The target was phosphoribosyl-ATP pyrophosphatase from Hyphomicrobiales.

Target sequence: MSAFTLQDLAAIISQRSGSSAEKSYTKSLLEGGKHRVAKKFGEEAFELALATVDGTNADVKAEAADVLYHMLVLLQARGIPVADVLNELETRTQQSGHQEKASRAPGG

Starting minibinder sequence: SQAERDEDDVKTAELLVHFAKMVAPHRRRHPILFRAFASVLTRAARALYAATDDKKTKALLREVIRILSQ

Here is the predicted structure of the unmutated complex.
């Protein structure tokens, strides 16, 4: 019923990393270690940046999907839940919105 | 251990070389994008160079600078 979310994708990646399915691309990346997952993410991040300045909207969409996927794989590799990243972003957004006090009425 | 740290540092330096080779061909057509990525790679290479005594790692890090200076 709801739209597909980053948390949904993270759950799929976590499932694939622990499943008995052979030759899972996700599992193969994780077995390659931190340097392999970092390599794939860096490649996709650069391709997205390049597509932004030199590609079509379809190119940007495809590369953005690759970036999101590989970002979640590297979080899995480091044992970082995507919720922790989202909580960090939420905290930053709340802090930037809280500073518009000109004066404060007494007692309140 | 020292040997594990050195092996990890070599792999990190190899990754930096890989990224330098990936971004260098875009210098002329996309100079702003190139400079942004090259700046990050150069800073990382210099930091690791200063932190390591491993000769293989240092040689790889000099290669990063050479590629990005083309």
């Amino acid at each position: 019923m709801s739209a597909f979310t980053l948390q949904d994708l993270a759950a799929i990646i976590s499932q694939r990393s622990g499943s008995s399915a052979e030759k899972s691309y996700t599992k193969s990346l994780l077995e390659g270690g931190k340097h392999r997952v970092a390599k794939k993410f860096g490649e996709e991040a650069f391709e997205l940046a390049l597509a932004t300045v030199d590609g079509t909207n379809a190119d940007v969409k495809a590369e953005a999907a690759d970036v999101l996927y590989h970002m979640l794989v590297l979080l899995q590799a480091r044992g970082i839940p995507v919720a922790d990243v989202l909580n960090e972003l939420e905290t930053r957004t709340q802090q930037s919105g809280h500073q518009e006090k000109a004066s404060r009425a007494p007692g309140g | 251990s020292q040997a594990e740290r050195d092996e990890d540092d070599v792999k990190t330096a190899e990754l930096l070389v890989h990224f330098a080779k990936m971004v260098a061909p875009h210098r002329r057509r996309h100079p702003i994008l190139f400079r942004a990525f090259a700046s990050v790679l150069t800073r990382a290479a210099r930091a690791l160079y200063a932190a390591t005594d491993d000769k293989k790692t240092k040689a790889l890090l000099r290669e990063v600078i050479r590629i990005l200076s083309q």

All structures and binding effects were predicted from computer-modelled interfaces rather than measured.

The first round changed H to Y at binder position 30, and the variant's predicted bond with the target was stronger than the starting design's. Both side chains reached from a loop to lie against target L50, V53 and D54 and hydrogen-bond to D54. Tyrosine's larger ring may have covered the same patch more fully. This variant became the baseline.

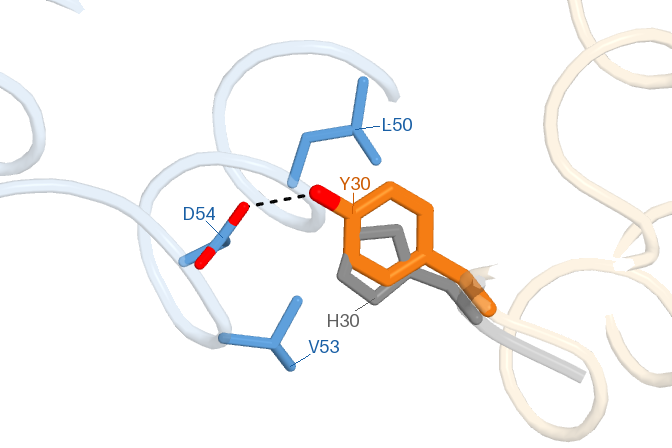
H to Y at position 30, with the old side chain in gray, the new one in orange, and target L50, V53 and D54 in blue. The close-ups each come from a single predicted structure, whose polar contacts are dashed; the discussion ignores those that don't recur across predictions.

Once T to Q at position 12 was made, the binder was predicted to grip far more loosely than the baseline. In helix 1, threonine had hydrogen-bonded to target H35, including through the backbone, whereas glutamine only grazed it. The longer side chain probably misplaced its polar end, and T12 stayed.

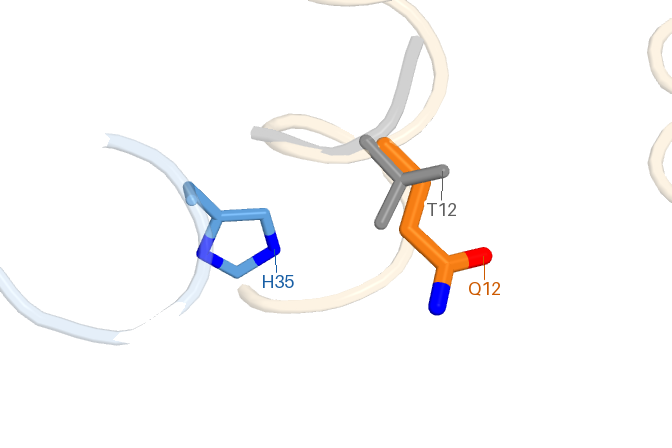
T to Q at position 12, beside target H35.

Applied together, V to I at position 23 and A to S at position 59 were roughly neutral for predicted binding. Isoleucine in helix 1 rested on target F46 as valine had, preserving a hydrophobic contact. Position 59, in helix 3, had no lasting contact with the target either way. Neither replacement was kept.

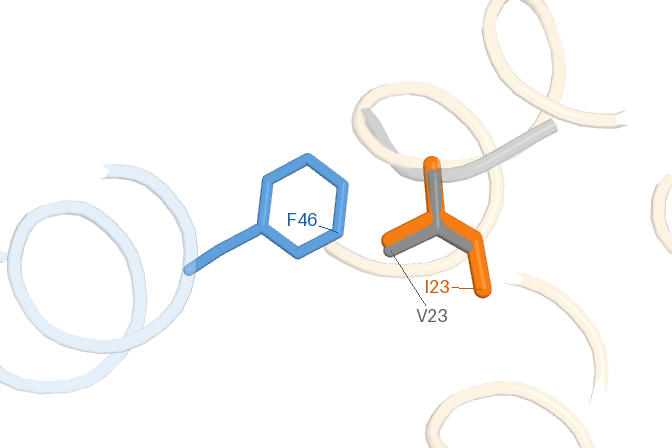
V to I at position 23, beside target F46.

In the variant with L to W at position 15 and F to V at position 37, the modelled bond was far weaker than in the baseline. L15 in helix 1 had leaned on target K39, and F37 in helix 2 on target F46 and A49. The variant could not be placed reliably, so crowding at 15 and lost coverage at 37 were only possibilities. The baseline stood.

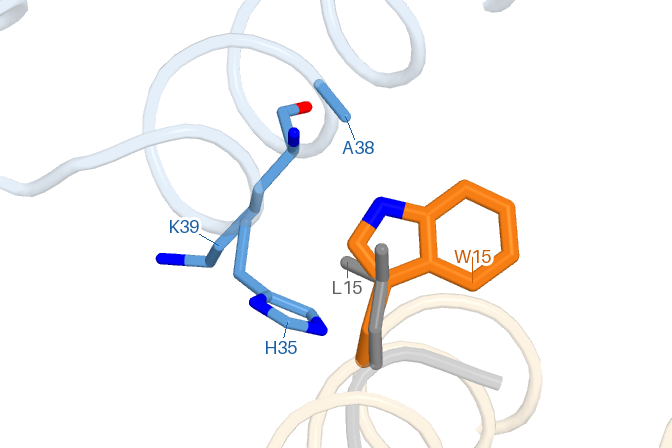
L to W at position 15, with target H35, A38 and K39.

With H to Y at position 18 and R to E at position 29, both in helix 1, the binder was expected to grip more tightly than the baseline. Y18 retained the contact with target K39 and the hydrogen bond to target E43, and now also lay against E43. E29 traded a salt bridge with target D54 for a normally unfavorable meeting of negative charges. The tyrosine's added packing may have outweighed that cost, although the effects were not separated. Both replacements entered the baseline.

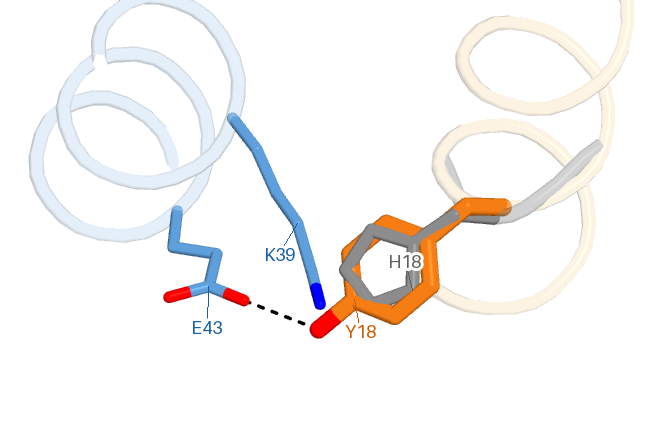
H to Y at position 18, with target K39 and E43.

The next round, H to E at position 26 with A to K at position 38, strongly disfavored predicted binding. H26 in helix 1 had touched target F46 and L50, while glutamate reached only F46. Position 38 in helix 2 never settled against the target, but neighboring F37 lost target A49. A carboxylate plausibly suited this hydrophobic surface poorly, though the lysine could also have contributed. Both were discarded.

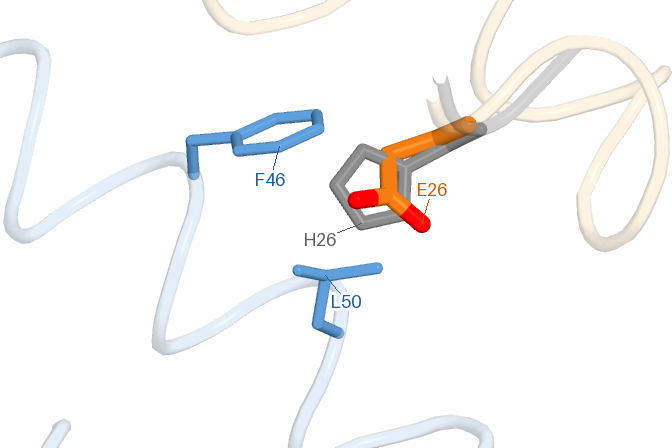
H to E at position 26, with target F46 and L50.

In the variant carrying F to I at position 19 and M to F at position 22, the computed bond was much weaker than in the baseline. Along helix 1, F19 had covered target K39 and G42, where glycine's lack of a side chain can leave room for a ring. Flexible M22 had fitted against target E43 and F46. No dependable binding arrangement emerged to show which change of shape mattered, and both original residues stayed.

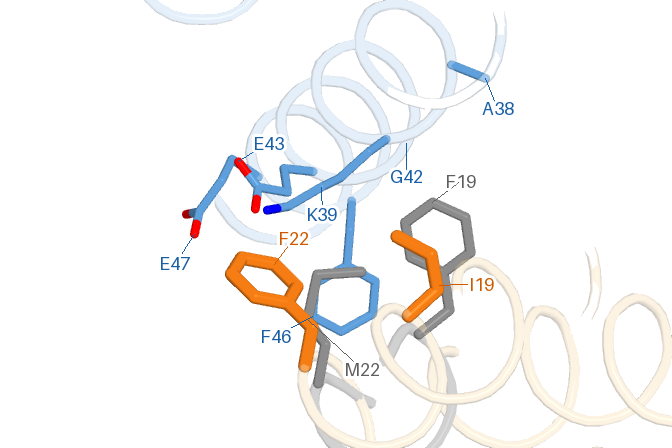
F to I at position 19 and M to F at position 22, with target A38, K39, G42, E43, F46 and E47.

Once D to T at position 8 and F to W at position 19 were made, the predicted grip was far looser than the baseline's. D8 in helix 1 had formed a salt bridge with target K34, which uncharged threonine could not reproduce. Tryptophan may also have been too bulky for the space over target K39 and G42, but the variant's placement was too uncertain to tell. The pair was dropped.

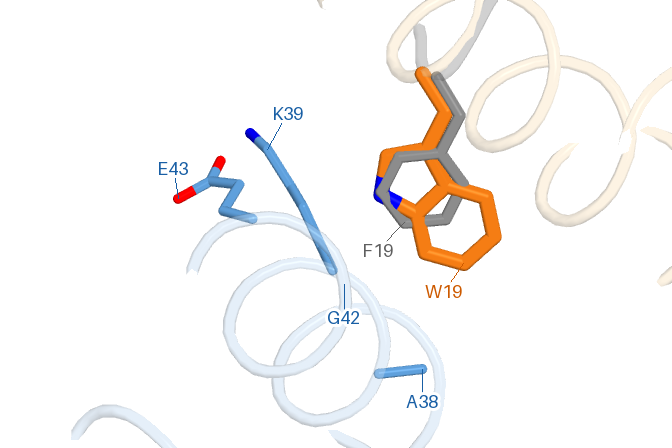
F to W at position 19, with target A38, K39, G42 and E43.

Applied to the baseline, E to R at position 29 and Y to H at position 30 disfavored predicted binding. R29 regained its salt bridge with target D54, and H30 made the same kinds of contact with target L50, V53 and D54 as tyrosine had. The contacts did not explain the decline, though it agreed with the first round's preference for tyrosine. E29 and Y30 remained.

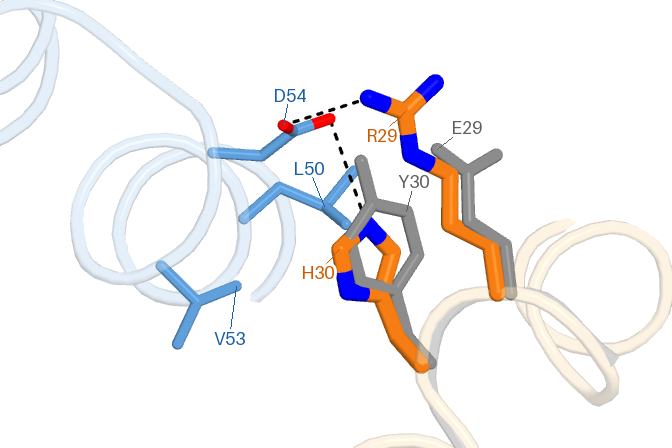
Y to H at position 30 and E to R at position 29, with target L50, V53 and D54.

For the variant with L to F at position 15 and F to Y at position 37, the modelled bond was far weaker than the baseline's. It put a rigid ring where leucine had met target K39, and added a hydroxyl to the ring that had met target F46 and A49. Either could have spoiled a close fit, but there was no trustworthy model of the new contacts. Neither was adopted.

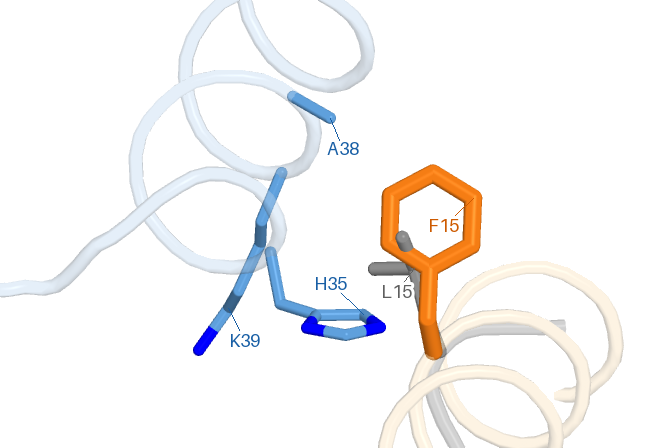
L to F at position 15, with target H35, A38 and K39.

After M to Q at position 22 and L to E at position 33, the binder was expected to hold on much more loosely than the baseline. Methionine had nestled against target E43 and F46, whereas glutamine merely brushed those residues and E47. In helix 2, E33 kept target L50 and gained V53, but lost F46 and A49. Polar side chains probably covered the hydrophobic area around target F46 poorly, and the baseline was unchanged.

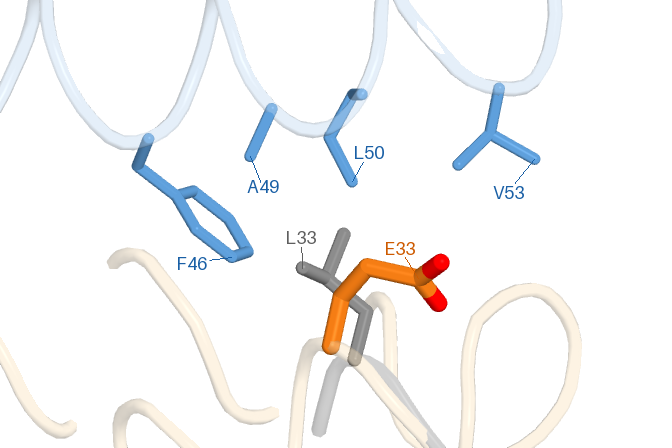
L to E at position 33, with target F46, A49, L50 and V53.

On its own, H to W at position 26 strongly disfavored computed binding. Tryptophan still touched target F46 and L50, but other contacts shifted: binder F19 gained target F46, binder L33 lost it, and binder E29 no longer sat near target D54. The bulky double ring may have changed how the helices were seated. H26 was retained.

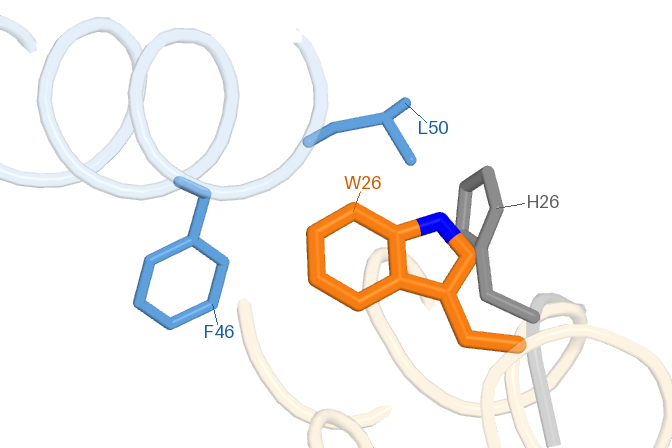
H to W at position 26, with target F46 and L50.

In the variant combining V to I at position 23 with F to P at position 37, the predicted bond was far weaker than in the baseline. Isoleucine kept valine's contact with target F46. Proline, however, gave up phenylalanine's hold on target F46 and A49, and binder L33 also lost F46. Since I23 had been tolerated earlier, the likelier cause was proline, which lacks an aromatic surface and tends to distort a helix. Both replacements were set aside.

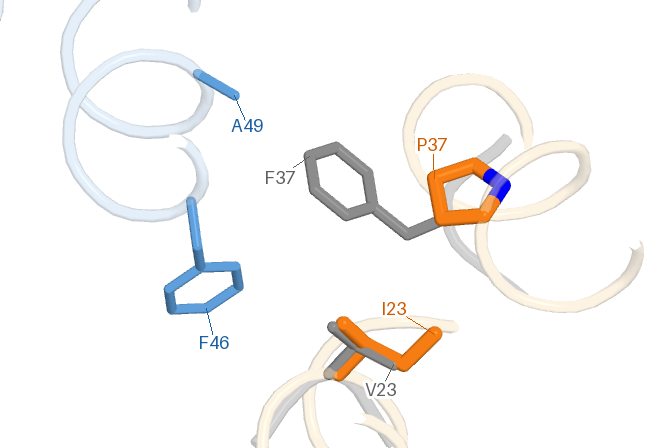
F to P at position 37 and V to I at position 23, with target F46 and A49.

Once H to Y at position 26 and E to A at position 29 were made, the binder was predicted to grip about as tightly as the baseline. Tyrosine preserved the contacts with target F46 and L50, suggesting that a single ring could fit there. Alanine removed the like charge near target D54 but made no steady contact of its own. The replacements could have been individually neutral or have offset each other, and neither was carried forward.

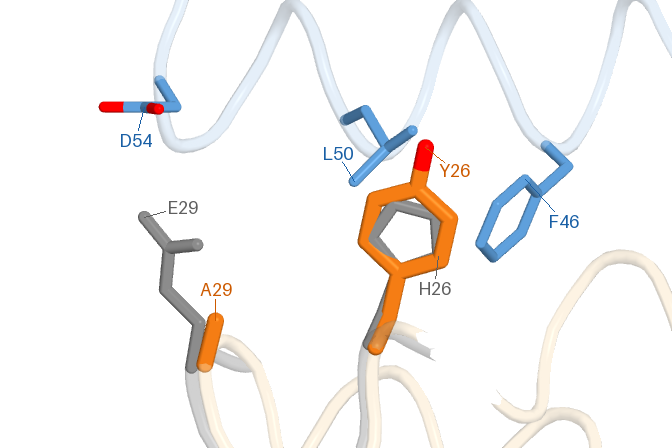
H to Y at position 26 and E to A at position 29, with target F46, L50 and D54.

Applied to the baseline, T to N at position 12 and L to F at position 33 strongly disfavored modelled binding. Asparagine kept a hydrogen bond to target H35 but lost the backbone one. Phenylalanine met target F46, A49 and L50 as leucine had, yet binder H26 lost target L50, binder Y30 lost target V53, and binder E29 was no longer near target D54. The missing hydrogen bond, crowding by the ring, or both could have been responsible. Neither replacement was kept.

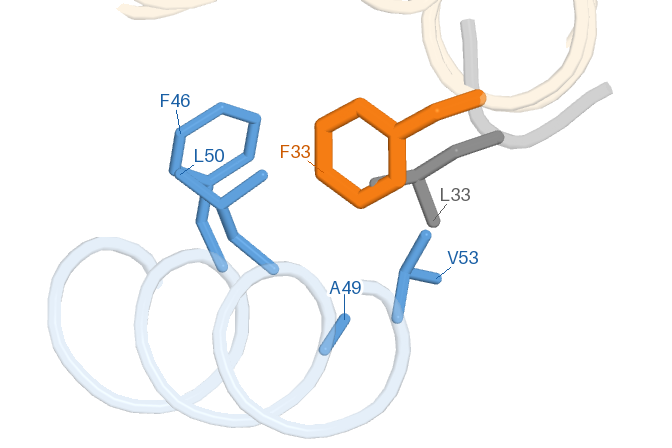
L to F at position 33, with target F46, A49, L50 and V53.

In the variant with V to I at position 23 and L to I at position 33, the computed bond was stronger than in the baseline. Position 23 still rested on target F46. I33 kept leucine's contacts with target F46, A49 and L50 and also reached V53, although binder H26 lost target L50. Isoleucine's different branching at 33 may have matched this hydrophobic patch more closely, but that replacement was never tested alone. Both entered the baseline.

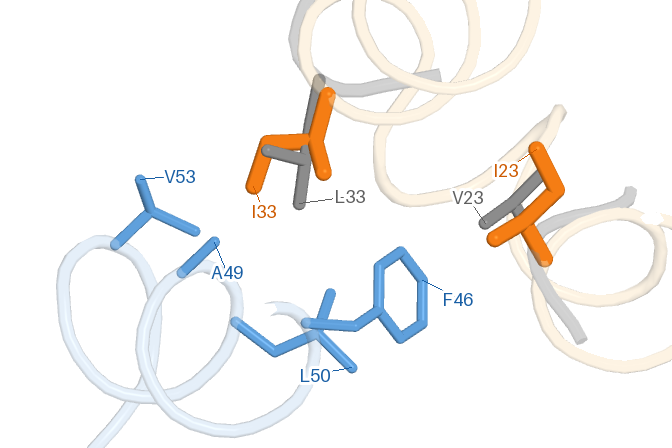
L to I at position 33 and V to I at position 23, with target F46, A49, L50 and V53.

That variant was the best design overall, with a confidently modelled interface and far better predicted binding than the start. It carried H to Y at positions 18 and 30, V to I at position 23, R to E at position 29, and L to I at position 33.

Final minibinder sequence: SQAERDEDDVKTAELLVYFAKMIAPHRREYPIIFRAFASVLTRAARALYAATDDKKTKALLREVIRILSQ

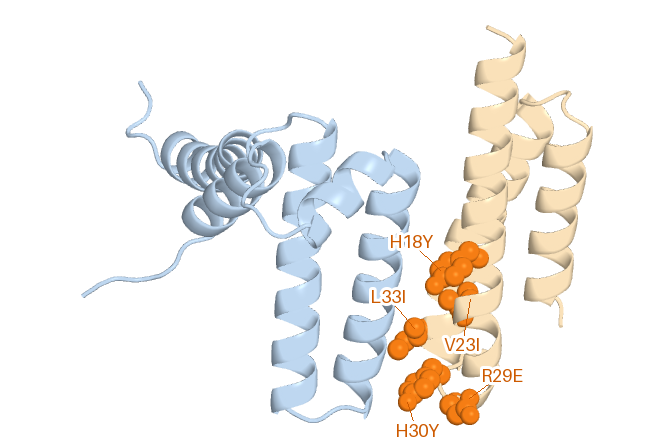
The whole final complex, with the target in pale blue, the binder in pale orange, and side chains that differ from the start as orange spheres.

The predictions favored a binder that covered the hydrophobic patch of target F46, A49, L50 and V53 with closely fitting side chains: flexible methionine at 22, valine or isoleucine at 23, a single ring at 26, isoleucine at 33 and phenylalanine at 37. Leucine at 15 and phenylalanine at 19 extended the packing to target K39, and binder K11 leaned on target H35. Tyrosines at 18 and 30 combined packing with hydrogen bonds to target E43 and D54, respectively. Threonine at 12 anchored target H35, and an acidic residue at 8 paired with target K34, whereas a salt bridge from position 29 appeared dispensable.

The clearest things to avoid were glutamine at 12 and tryptophan at 26, each of which sharply weakened predicted binding alone. Less certainly, because they came in paired replacements, the predictions also disfavored aromatic rings at 15, 22 or 33, reshaping the phenylalanines at 19 and 37, and placing glutamine at 22 or glutamate at 26 or 33 against the hydrophobic patch.